# Shaping a minibinder against an HxlR-type helix-turn-helix protein

This site poses the problem of covering a leucine-rich stretch of helices, bordered by loops and polar side chains, without stranding a polar group among the hydrocarbons. The target was an HTH hxlR-type domain-containing protein from Actinomycetes, and the binder was a 73-residue helical miniprotein.

Target: MDVRQHIAGISQKMLSQYLKSLVRYGLVERLVEPTVPPQVTYSLTPLGQSLAQQLCALLGWFSANTSALEAARQRYDGADSLDR

Starting binder: SKFLVAFFKLILIVLIKEFESSESEELQELLEEFSDFMEKVENGELTDEEEIMDKAIDLMMKAGKVYEKIKNQ

Computed backbone of the complex, before any changes:
Amino acid sequence: MDVRQHIAGISQKMLSQYLKSLVRYGLVERLVEPTVPPQVTYSLTPLGQSLAQQLCALLGWFSANTSALEAARQRYDGADSLDR
Amino acid sequence: SKFLVAFFKLILIVLIKEFESSESEELQELLEEFSDFMEKVENGELTDEEEIMDKAIDLMMKAGKVYEKIKNQ
Repeated sequence: MDVRQHIAGISQKMLSQYLKSLVRYGLVERLVEPTVPPQVTYSLTPLGQSLAQQLCALLGWFSANTSALEAARQRYDGADSLDR
Repeated sequence: SKFLVAFFKLILIVLIKEFESSESEELQELLEEFSDFMEKVENGELTDEEEIMDKAIDLMMKAGKVYEKIKNQ
């Protein structure tokens, strides 16, 4: 995995800091391939994969409830409007 | 809000890993929005808690849609 190729709007410095933090907590591992030039890749550890499963489930919840969330917010915001 | 930024960093990396072989423009746009949001909160450009919460919820809803679309491909 080369995370840098998928993010155009994030500086390489910021992305490196994000990944370093995840490596520190054992969620991501950094692998260096001895090529010329050396290639660095990042992979989820088993612990990181476990966390990723929970985050994906949360994303699924938002996907399933987008219309309900939007409708509730619009009803609330419409009730705050007194120009009726 | 520092916790919220850390949380979004985790989600961003998970999305990239789950879809590392995808060439979705929607995913690319989402990642840029995540990055912009996190940067503005961290640098103090966005400080209003209600505005931060609204943006965070909007991004999570968008992320959910993008995730499901790519996962079903």

All structures and binding changes here were computed predictions, not measurements. Each variant was built on and compared with the baseline, the best design up to that point. Substitutions always refer to the binder.

## I16→G

I16, in the binder's first helix, lay against target V3, H6 and I7. With I16→G, recognition of the target was predicted to deteriorate.

Glycine only grazed target H6 and I7, and binder E20 lost its backbone hydrogen bond to H6. Removing the side chain probably cost both nonpolar burial and helix stability.

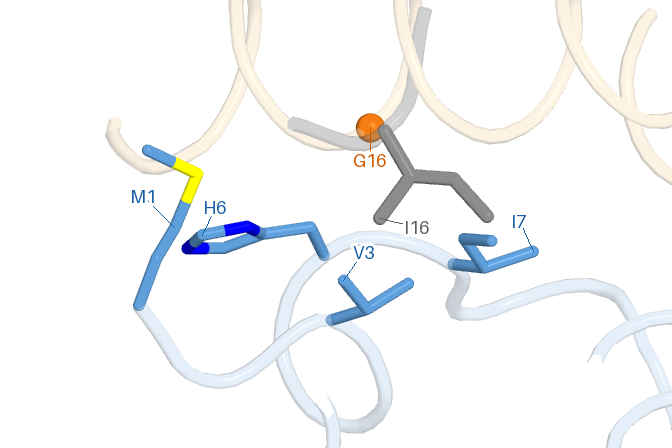
I16→G near target M1, V3, H6 and I7, with the old side chain gray, the new one orange and target residues blue. In every panel, a dashed line is a polar contact in that particular model; the text goes by what most predictions agree on, which may be fewer bonds.

## A6→L

A6, earlier in that helix, had no consistent partner. A6→L outperformed the baseline in the predictions and was carried forward.

Leucine reached target Y25 and L27, while binder K9 gained a hydrogen bond to target S21. Covering this hydrophobic patch apparently outweighed some lost packing against target L55, L58 and L59.

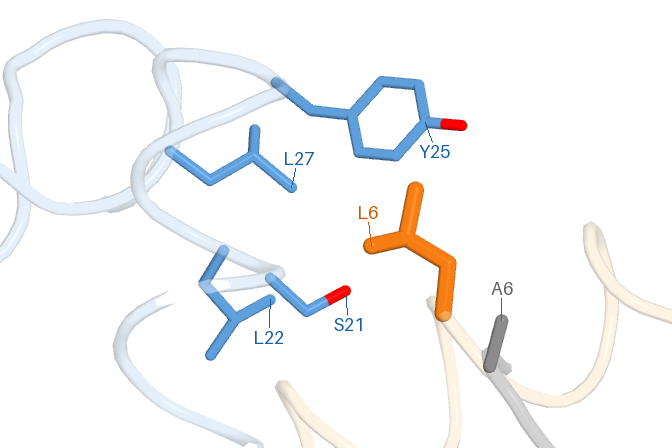
A6→L beside target S21, L22, Y25 and L27.

## L6→T and E68→Y

L6 covered target Y25 and L27, while E68, in the third helix, brushed target G60 and S63. Much weaker binding was computed for this pair.

Threonine kept Y25 but lost L27, and tyrosine hardly engaged S63. Threonine is shorter, more polar and less suited to helices than leucine, though either substitution could have been responsible.

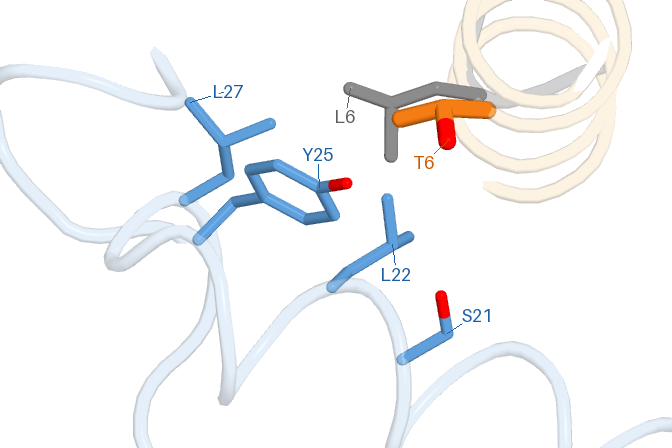
L6→T beside target S21, L22, Y25 and L27.

## K9→H and L10→D

In the first helix, K9 lay along target Y18, S21 and L22, hydrogen-bonding to S21. L10 sat among target L22, L51, A52 and L55. With both replaced, predicted recognition deteriorated sharply.

The binder shifted, with histidine retaining only target Y18 and aspartate only target L51. Putting a carboxylate among leucines was the likeliest problem, since nothing there would replace its lost water, but histidine also gave up the hydrogen bond.

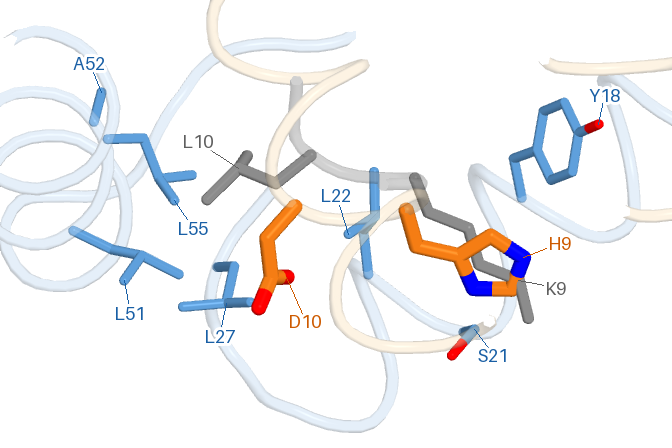
K9→H and L10→D among target Y18, S21, L22, L27, L51, A52 and L55.

## K9→E and E39→V

K9 had the same partners, and E39, in the second helix, touched target M14. This set underperformed the baseline in the predictions.

Glutamate still hydrogen-bonded to target S21, and valine met target G9 and I10. However, the pose moved and binder L6 left target Y25 and L27. Keeping that hydrogen bond was evidently not enough to hold the arrangement.

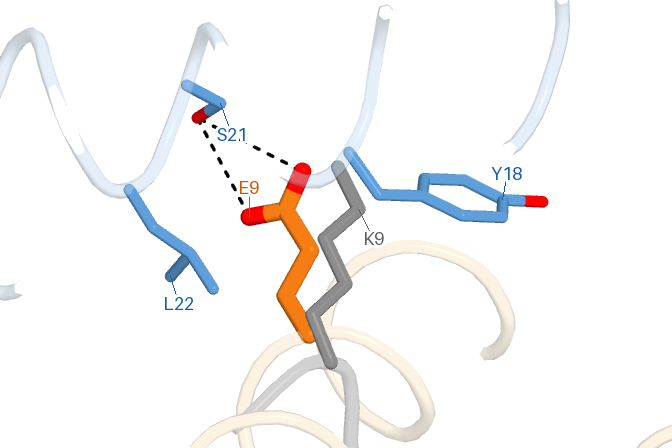
K9→E beside target Y18, S21 and L22.

## F7→Y and E32→S

F7, in the first helix, rested on target L51, and E32, in the second, on target G9. Computed binding was far weaker.

Tyrosine still met L51, while serine scarcely reached G9. These small contact changes did not explain so large a drop, although a hydroxyl may have been costly beside leucine.

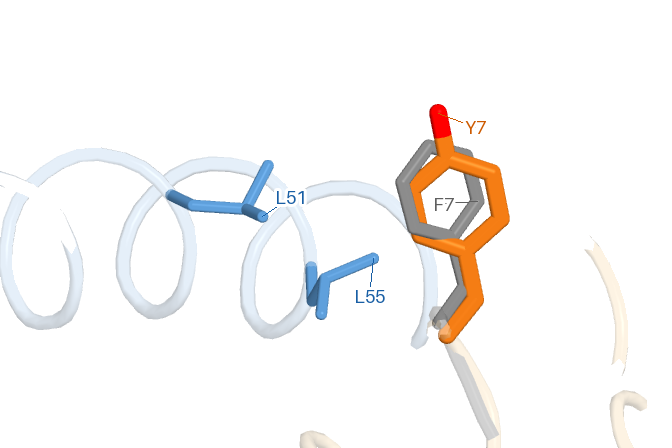
F7→Y beside target L51 and L55.

## L12→A

L12, in the first helix, touched target I10 and Y18. With L12→A, recognition was expected to stay about the same, and the baseline stood.

Alanine gave up I10 but kept Y18, suggesting that leucine's extra bulk contributed little here.

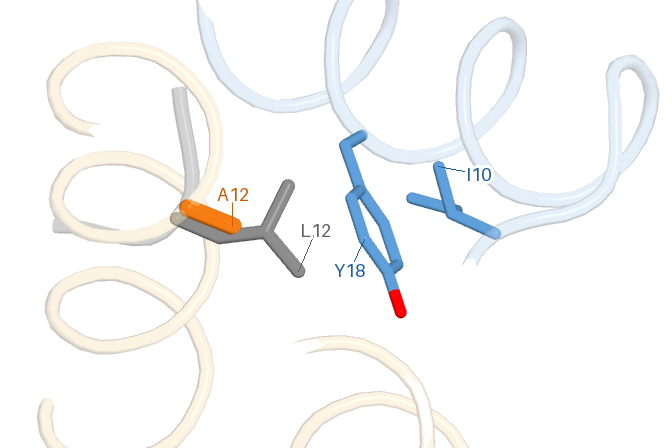
L12→A beside target I10 and Y18.

## L10→F and I11→L

L10 occupied the pocket formed by target L22, L51, A52 and L55, and neighboring I11 met target L55 and L59. The pair outperformed the baseline in the predictions and replaced it.

Phenylalanine kept leucine's partners and added target L27, L44 and G48, while L11 kept isoleucine's. Binder L6 ceded target L27. A better-filled pocket was the natural explanation, although F10 was never tested alone.

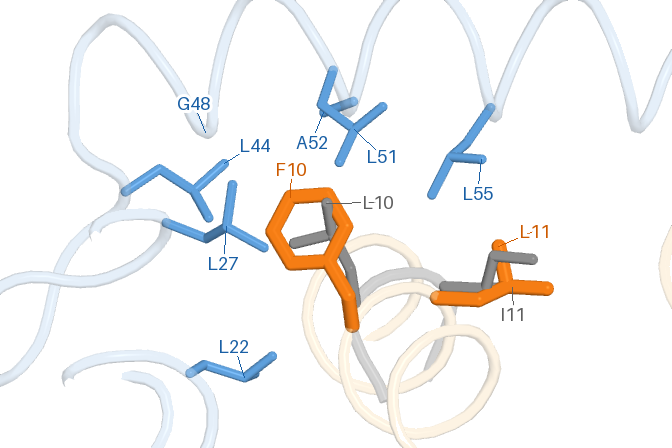
L10→F and I11→L among target L22, L27, L44, G48, L51, A52 and L55.

## E18→W and Y67→I

E18, in the first helix, skimmed target C56, while Y67, in the third, leaned on target C56 and L59. Much weaker binding was computed.

Tryptophan picked up target A52 and C56, but isoleucine lost C56 and hardly reached L59. Losing the tyrosine's reach may have hurt, or the bulky indole may have fitted poorly.

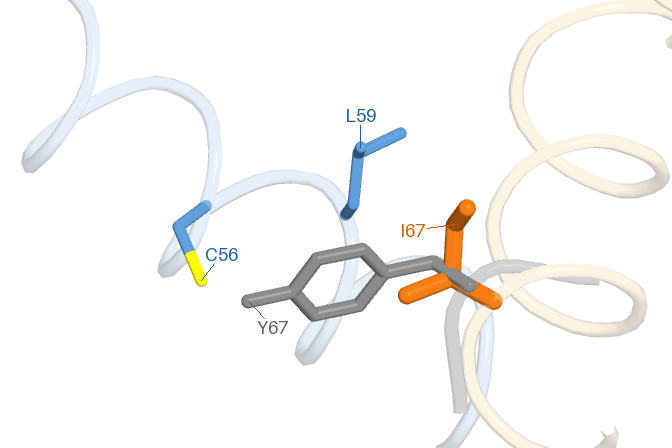
Y67→I beside target C56 and L59.

## L6→M and Y67→D

L6 now touched only target Y25, and Y67 still covered target C56 and L59. With these substitutions, recognition was predicted to deteriorate greatly.

Methionine kept Y25 and added target L22, whereas aspartate lost C56 and placed a charge beside L59. Binder K9 also lost its hydrogen bond. Together with the previous variant, this cast suspicion on removing Y67, without isolating it.

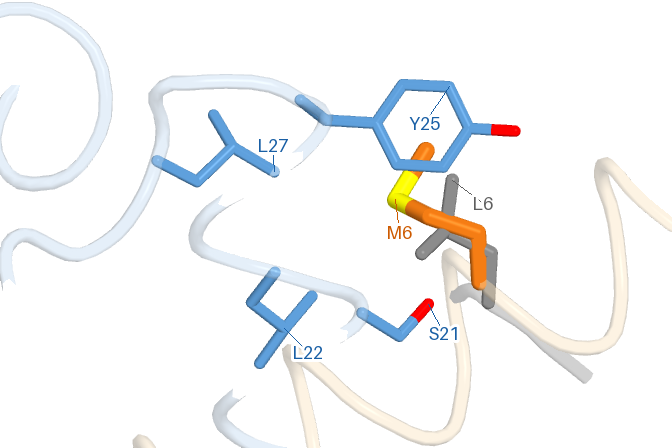
L6→M beside target S21, L22, Y25 and L27.

## K17→M and M60→L

K17, late in the first helix, touched target M1. M60, in the third, met target L58 and F62. The set roughly matched the baseline in the predictions and was not kept.

M17 extended to target V3 and the strand residues Y42, S43 and L44, while L60 lost target L58. A gain and a loss may have cancelled, or neither mattered much.

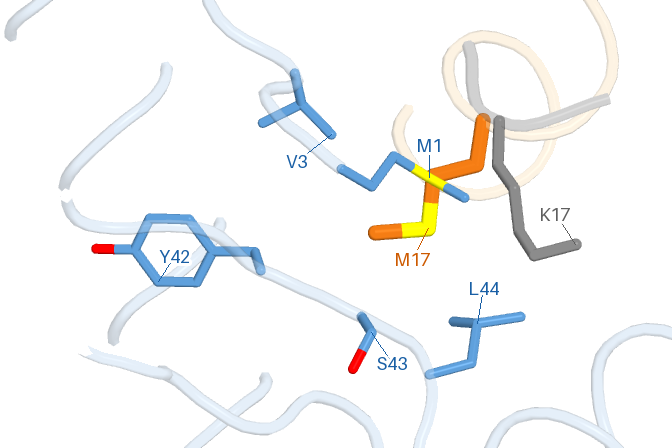
K17→M among target M1, V3, Y42, S43 and L44.

## L12→F and A63→T

L12 rested on target Y18, and A63, in the third helix, only grazed target L59. Computed binding was weaker.

Phenylalanine added target I7 and I10, and threonine settled against L59. Elsewhere, binder F7 lost target L58, binder L11 lost target L55, and binder K9 lost its hydrogen bond. The added bulk may have disturbed more valuable packing.

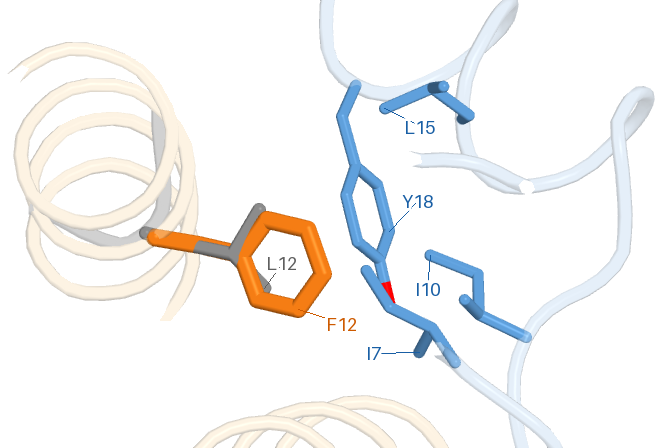
L12→F beside target I7, I10, L15 and Y18.

## M61→H

M61, in the third helix, lay across target T66, L69 and E70. With M61→H alone, predicted recognition deteriorated steeply.

Histidine traded E70 for target F62, and the salt bridge from binder D58 to target R73 disappeared. A rigid, polar ring probably could not follow this surface as flexible methionine did.

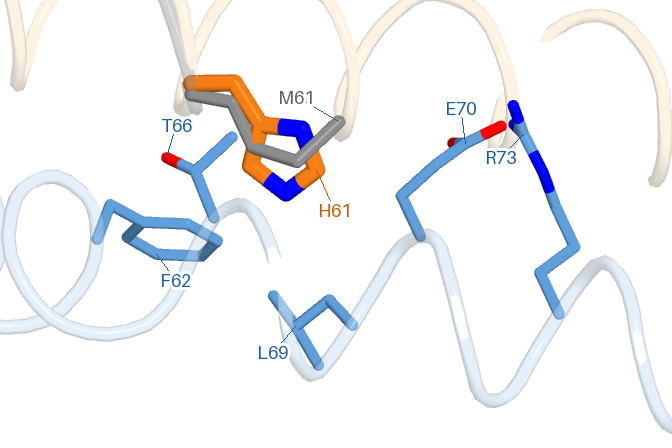
M61→H among target F62, T66, L69, E70 and R73.

## K17→M and E32→K

K17 touched only target M1, and E32 lay against the target loop at A8 and G9. This set outperformed the baseline in the predictions and was adopted.

Methionine again reached target Y42, S43 and L44, plausibly suiting that largely nonpolar patch better than a charged side chain. K32 kept only target G9. Since K17→M had made no net difference alongside M60→L, the credit could not be assigned to it alone.

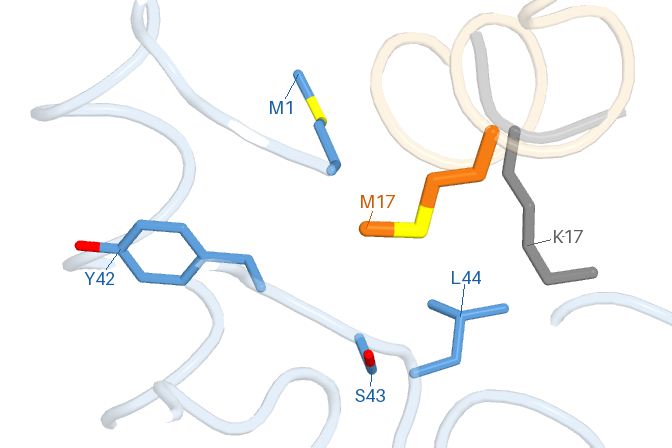
K17→M among target M1, Y42, S43 and L44.

## E68→D

E68 rested against target S63. Essentially unaltered binding was computed for E68→D, so glutamate stayed.

Aspartate hydrogen-bonded to S63, but such a bond probably offered little over bonding to water.

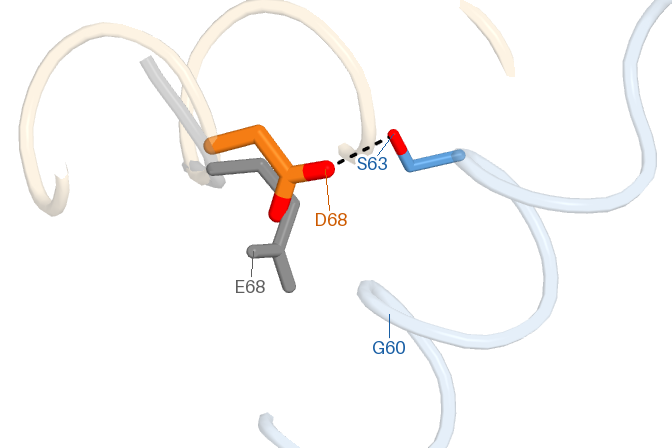
E68→D beside target G60 and S63.

## F10→Y and D58→Q

F10 filled the pocket between target L22, L27, L44, G48, L51, A52 and L55. D58, in the third helix, formed a salt bridge with target R73. With both replaced, recognition was predicted to deteriorate.

Tyrosine hydrogen-bonded to the backbone of target G48 but lost A52, and glutamine found no lasting partner. The lost charge pair, the cost of burying a hydroxyl, or both could have been responsible.

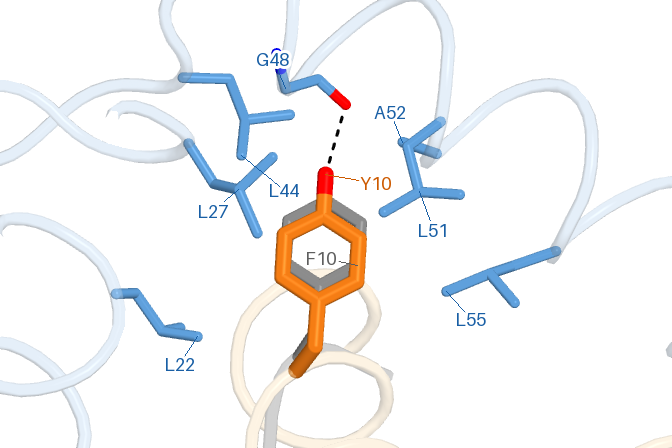
F10→Y among target L22, L27, L44, G48, L51, A52 and L55.

## What the target wanted

The best design combined A6→L, L10→F, I11→L, K17→M and E32→K. It was predicted to bind far better than the starting design, with a confidently modelled interface.

Final binder: SKFLVLFFKFLLIVLIMEFESSESEELQELLKEFSDFMEKVENGELTDEEEIMDKAIDLMMKAGKVYEKIKNQ

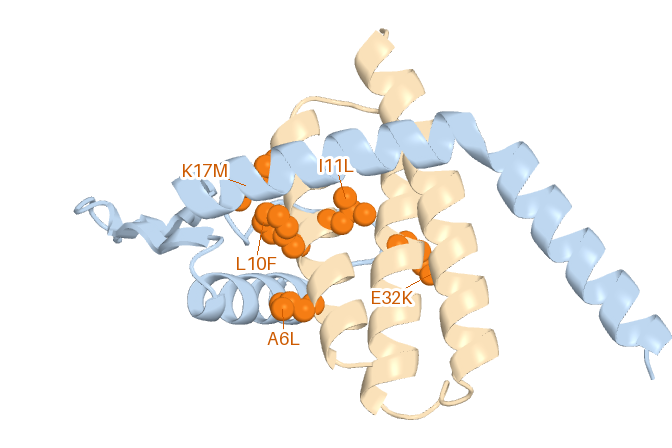
The final complex, with the target pale blue, the binder pale orange and side chains that differ from the start as orange spheres.

The predictions favored a nonpolar face on the binder's first helix: leucine at 6 against target Y25, phenylalanine at 10 in the leucine-lined pocket, F7 and L11 along target L55, and a hydrophobic side chain at 16 near the target's N-terminus. Methionine at 17, paired with K32, was also favored, and K9 supplied a hydrogen bond to target S21.

On the third helix, they favored flexible M61 against target T66 and L69. With less certainty, they also favored aromatic Y67 over target C56 and L59, and acidic D58 opposite target R73. Binder positions 12 and 68 tolerated shortening to alanine and aspartate, respectively.

Glycine at 16 and histidine at 61 were disfavored outright. Paired variants further cautioned against polar groups at 6, 7 and 10, replacing K9 or Y67, and extra bulk at 12. New contacts alone did not ensure better predicted binding, especially when established packing was lost elsewhere.